Our target is an NlpC/P60 family protein from Burkholderiaceae. The site we are looking at is assembled from loops, strands and helices, and it presents a mixture of aromatic, sulfur-containing and charged side chains. Every structure and outcome you will meet here comes from a predictive model, and none has been measured at the bench.

Here is the target: MNDRIVTRKQFVAEARTWMDTPFKMQGRLKGVGVDCAGLIIETARVLGLTEFDYTAYRRPKGDMMREFADDLMDPIRADEADAADVMLFRWGNHSTHIALLTGPRSVIHAHAPNRKVVEHDLSDDMLRFLERAYHIRGIV

And here is the starting minibinder, 87 residues long: SSEEVRRYAELAVRYVRQGRPVTEVKAATKRAVSLAERGLADPEELLEVEEILEEALDDMDLLELYEYGMAIAIAKDRIEDVRKALQ

Predicted starting complex, target first:
Amino acid sequence: MNDRIVTRKQFVAEARTWMDTPFKMQGRLKGVGVDCAGLIIETARVLGLTEFDYTAYRRPKGDMMREFADDLMDPIRADEADAADVMLFRWGNHSTHIALLTGPRSVIHAHAPNRKVVEHDLSDDMLRFLERAYHIRGIV
Amino acid sequence: SSEEVRRYAELAVRYVRQGRPVTEVKAATKRAVSLAERGLADPEELLEVEEILEEALDDMDLLELYEYGMAIAIAKDRIEDVRKALQ
């Protein structure tokens, strides 16, 4: 009998242990390499929220992140999003990005331009590309 | 001038193709946006610059999109805002 409760605070604290992990496409190893979905997936796995083997998110192309998000999380309104919620961004015709909120206007994410896991404030420019916000199932 | 906005947009795209640091791509895009915001080009010329940036996004592979895509998309979006304000 395991009635595990994972709080927003616990989820964010675990995600922060990945700080400075290098960005690597399809990476899943803390300190070695992780991608944007991988940070969220592995944080959830460490905390017991999912047992998924991540072969499912290896579906083709630019919609993979949205399909992953829709499969494992519940959509919410962007103005309700807070720490431990997730934002999916889309820019251009061919790319998405997924980030974990650490507050209403701050994120932690594996971010290719910064080459690693970083935490920073959301800019209005980034929010212009917000496609959808999500609540991770099992977080209170 | 319109030539200056276009020149910096094309420079940003060239930097992407050369694999230069994203900070240099951002600097070039910020320069193009700044020149557009100062009224140095007319709306038709800004539309052409938007098309250059959109074509660049369409040509990027997945890793390029992750590394550079947001910077180029921000610039295109901001130049579109300027153009629409002039129309």

The binder meets the target mainly through its fourth helix. Each step makes one or two replacements in the binder and compares the result with the parent, meaning the best design so far.

We begin with D77L, on the fourth helix, where the aspartate forms a salt bridge with target R128. Computed binding goes up, and this becomes the parent. The leucine rests against both R128 and target F129, so a nonpolar side chain probably suits the surface made by the arginine's stem and the ring.

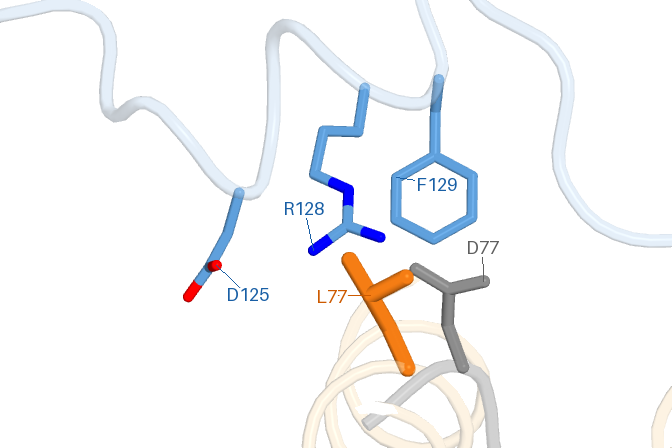
D77L beside target D125, R128 and F129, with the old side chain gray, the new one orange and target residues blue. Here and below, any dashes link polar atoms that lie close in one sampled model; a bond that most other predictions lack is treated as absent in the text.

Next is L65P. This leucine touches target W91, H94 and T96, and makes a backbone hydrogen bond to W91. The variant ranks far lower, and the model cannot place it reliably. Proline lacks an amide hydrogen and likely distorts the helix.

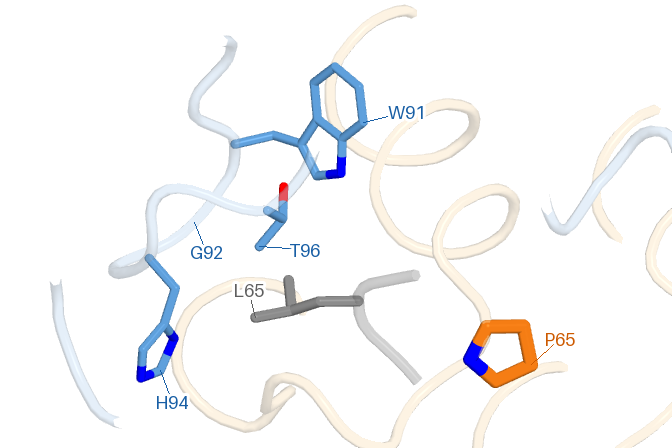
L65P laid onto the parent's pose, near target W91, H94 and T96.

A turn earlier in the helix, L62Y replaces a leucine lying against target P60. The ranking hardly moves, so leucine stays. Tyrosine meets the same proline, apparently gaining little from its ring, while binder L65 loses touch with target T96.

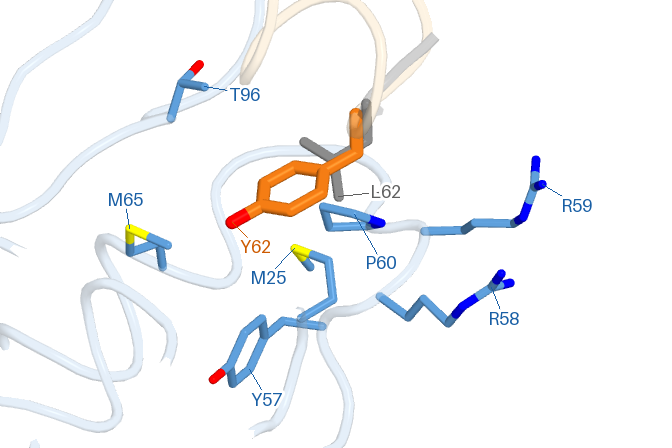
L62Y among target M25, Y57, P60 and T96.

Now take a pair, L65S/I74F. The leucine sits against target W91, H94 and T96, and the isoleucine against target D125. The modelled interaction gets much weaker, with no dependable arrangement of the two chains. Serine may supply too little nonpolar surface, or phenylalanine too much bulk; we cannot separate them.

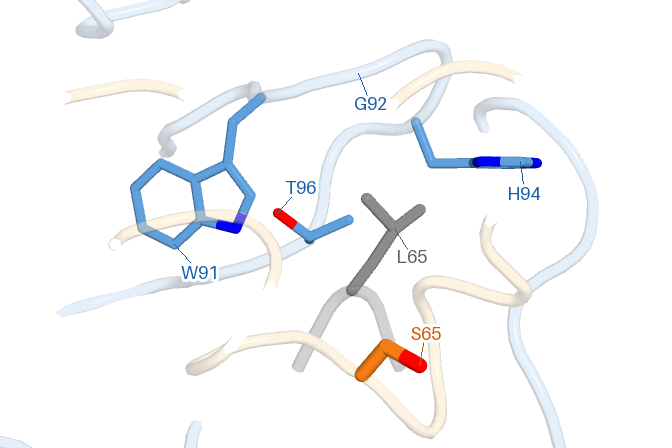
L65S superimposed on the parent's pose, with target W91, H94 and T96.

Y66R puts a positive charge where tyrosine touches target M25 and T96. Computed binding is essentially unchanged, and we keep the parent. Arginine retains only the M25 contact, which suggests that the tyrosine ring contributes little that a long side chain cannot.

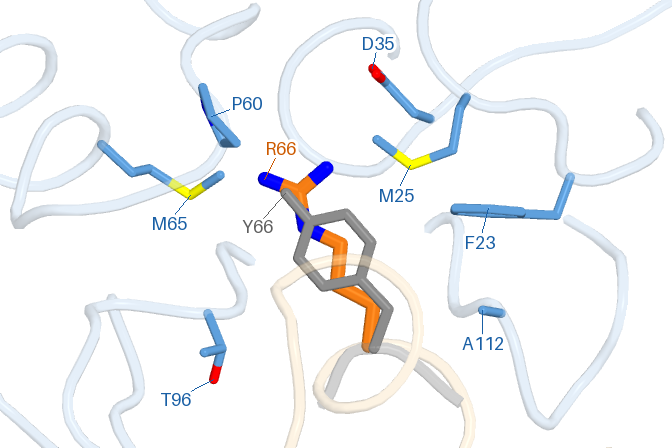
Y66R near target F23, M25, D35 and T96.

V22E/L65F changes a second-helix valine that touches target P113, along with the leucine beside target W91, H94 and T96. This one ranks lower. Glutamate still reaches P113, but phenylalanine loses H94 and the backbone hydrogen bond, and binder L62 leaves target P60. The ring may fit poorly, although the new charge could also be responsible.

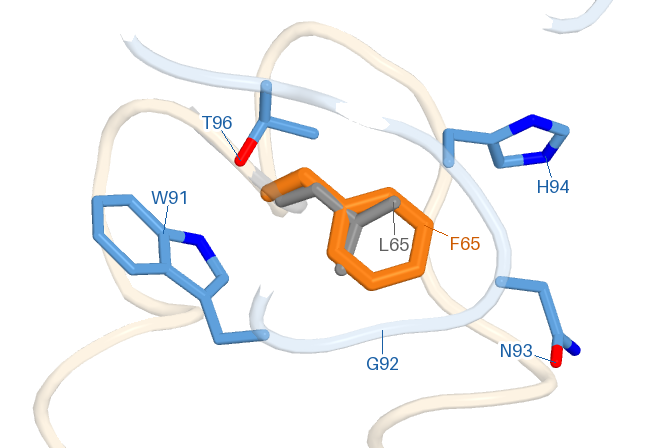
L65F alongside target W91, H94 and T96.

In Y66I/M70L, we replace the tyrosine on target M25 and T96, and a methionine on target W91 and M126. The result is about level with the parent, which stays. Isoleucine keeps M25, while leucine keeps W91 and trades M126 for target F129. It looks like an exchange of comparable nonpolar contacts.

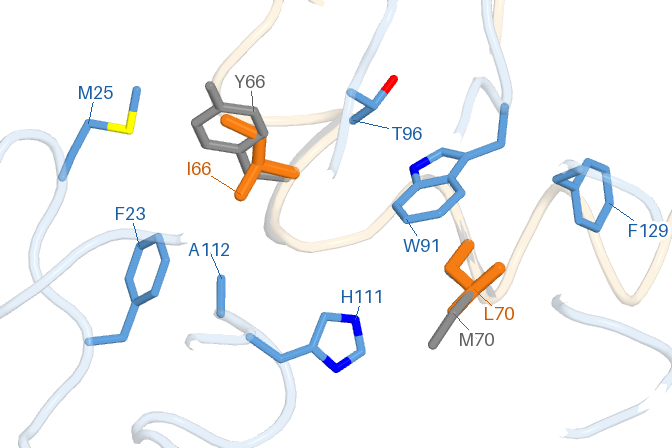
Y66I/M70L with target M25, W91, T96 and F129.

What about Y66W, again in place of the tyrosine touching target M25 and T96? The modelled interaction gets stronger, and we carry tryptophan forward. It keeps both contacts, reaches target F23, D35, C36 and Y57, and hydrogen bonds to the backbone of T96. Either the broader packing or the bond from its ring NH could explain the gain.

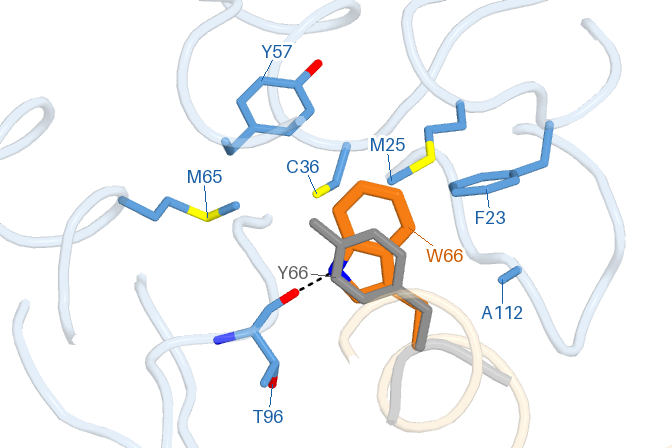
Y66W surrounded by target F23, M25, C36, Y57 and T96.

W66Q then swaps that tryptophan, with its broad packing and its hydrogen bond, for glutamine. Computed binding holds roughly steady, and tryptophan remains in the parent. Glutamine gives up the packing but preserves the bond to the target's T96 backbone. Notice that tyrosine, arginine and isoleucine all lack this bond, so a well-placed donor may matter more here than bulk.

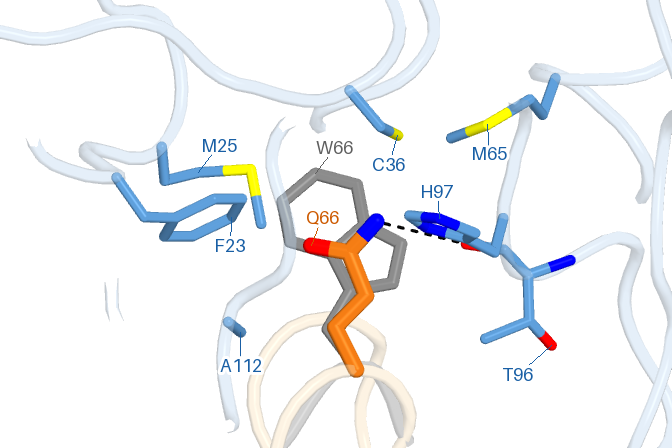
W66Q near target F23, M25, C36 and T96.

Next door, E67D shortens the glutamate that forms a salt bridge with target R115. Computed binding drops sharply, and no trustworthy complex emerges. The charge is the same, so the likely problem is reach, perhaps compounded by aspartate's poorer fit in helices.

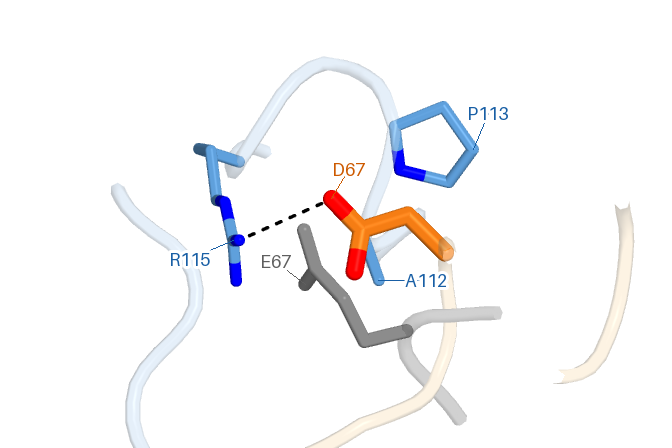
E67D beside target A112, P113 and R115.

R20A/W66Y changes a loop arginine with no lasting target contact, together with the tryptophan bonded to target T96. The pair ranks lower. Tyrosine touches just target M25 and T96, without the hydrogen bond. Since this reverses Y66W, which we saw alone, position 66 is the probable cause.

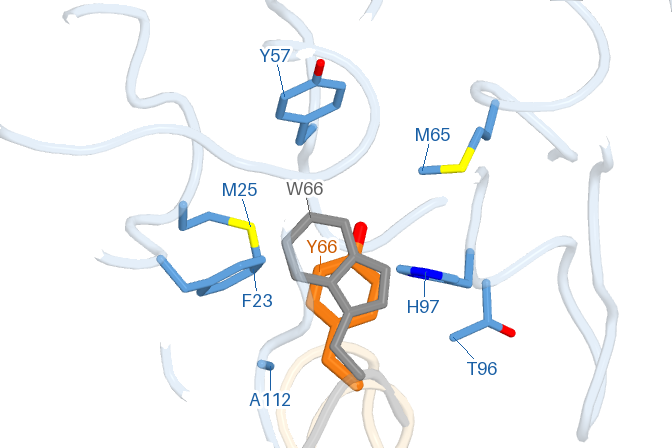
W66Y with target F23, M25, Y57 and T96.

M70Q puts an amide where methionine lies against target W91 and M126. Up goes computed binding, giving us a new parent. Glutamine still touches W91 and adds a hydrogen bond to target H111. That polar partnership seems to outweigh losing both M126 and the backbone bond from binder L65 to W91.

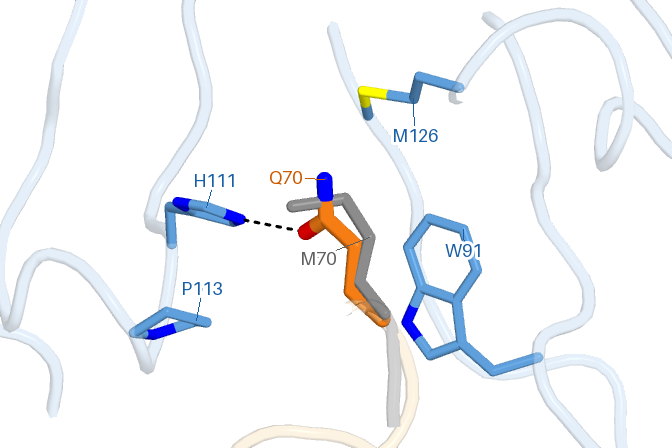
M70Q among target W91, H111, P113 and M126.

Toward the end of the helix, D81E lengthens an aspartate paired with target R128. The variant ranks far below the parent, and its position on the target is uncertain. One plausible reading is that the extra carbon spoils the geometry of the salt bridge.

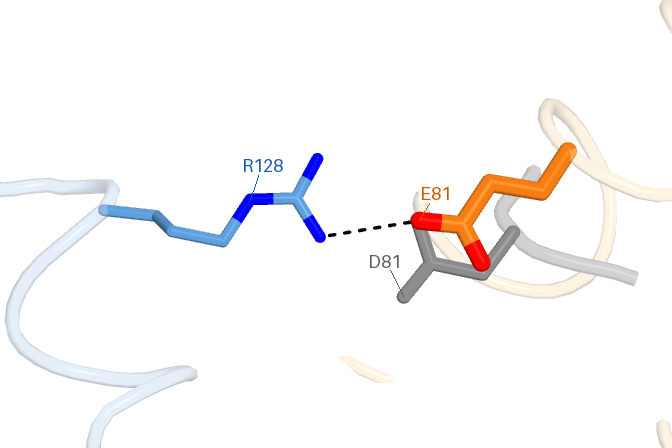
D81E and target R128.

R78K exchanges one positive residue for another at the salt bridge to target D125. The modelled interaction weakens greatly, leaving no convincing placement. Lysine probably cannot reproduce the reach of arginine or the way its flat tip bonds to a carboxylate.

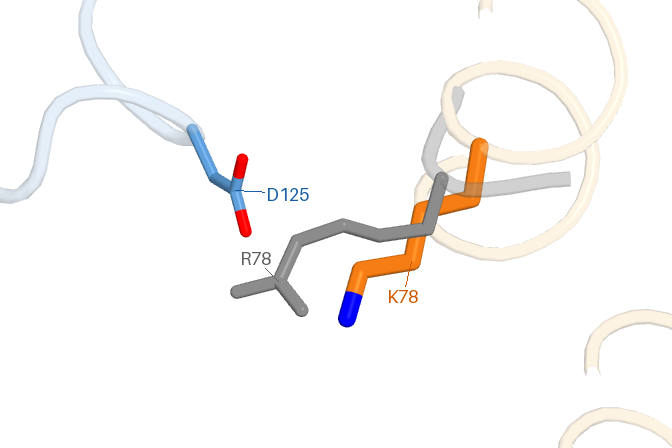
R78K and target D125.

With G69E, we add a side chain where glycine only grazes target W91. Computed binding falls a long way. Glutamate hydrogen bonds to target S95, but the binder shifts: its V22, D58 and L63 lose target P113, N93 and M25, respectively. There seems to be too little room for glutamate in the original arrangement.

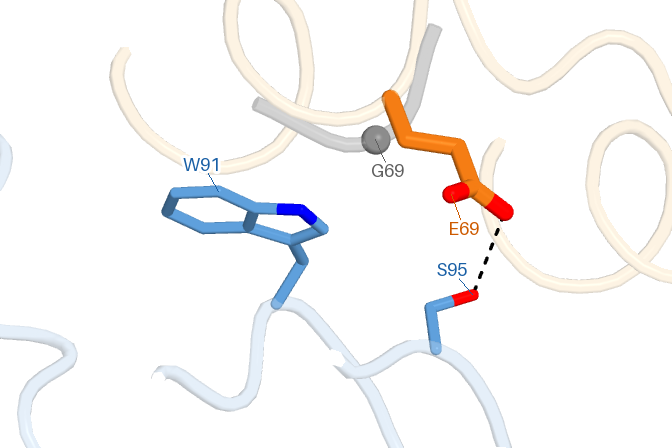
G69E next to target W91 and S95.

L65Y replaces a leucine that, in the current parent, leans on target H94. It ranks much lower, and the model finds no reliable fit. The larger ring may crowd the nearby target loop, though we have no contacts to confirm that.

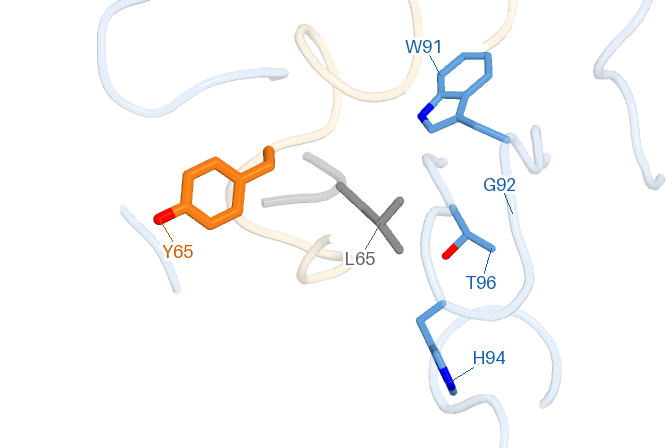
L65Y near target W91, G92, H94 and T96.

P43I/V49A alters two residues of the third helix, neither in steady contact with the target. The modelled interaction gets stronger, and both replacements are kept. Neither new residue makes a steady contact either, so the interface does not explain this result. An effect on the binder's own fold is possible, from either replacement or both.

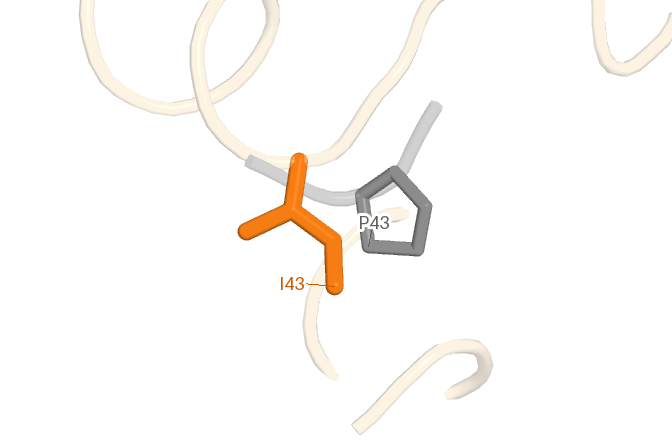
P43I, with no target residue close enough to draw.

That gives us the best design of the series, P43I/V49A/Y66W/M70Q/D77L, which ranks far above the start and has a confidently predicted interface.

Its sequence is: SSEEVRRYAELAVRYVRQGRPVTEVKAATKRAVSLAERGLADIEELLEAEEILEEALDDMDLLELWEYGQAIAIAKLRIEDVRKALQ

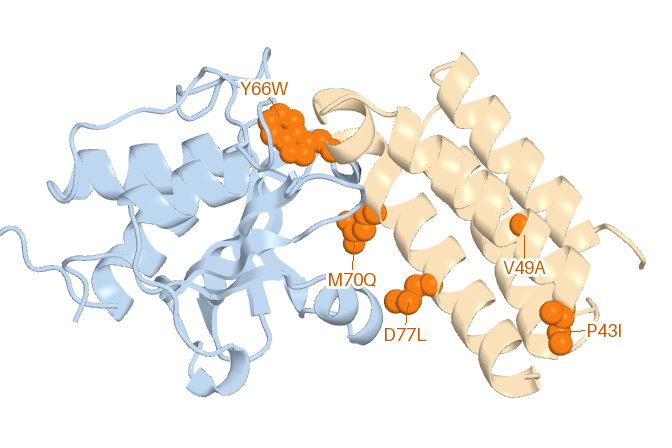
The final complex, with the target pale blue, the binder pale orange and side chains that differ from the start as orange spheres.

So what does this target want? The predictions favor a helix with hydrogen bonding side chains set among nonpolar contacts. Binder position 66 does best with a donor for the target's T96 backbone, either tryptophan or glutamine, and position 70 with a glutamine that reaches target H111. Leucine is preferred to aspartate at 77, where it joins binder A73 and I74 around target F129.

They also favor three particular salt bridges: binder E67 to target R115, binder R78 to target D125, and binder D81 to target R128. At each, keeping the charge while changing the side chain costs a great deal of computed binding. Near target W91, they favor keeping binder L65 and G69, and avoiding proline or tyrosine at 65 and glutamate at 69. Serine and phenylalanine at 65 are suspect too, though we have seen each only alongside another replacement.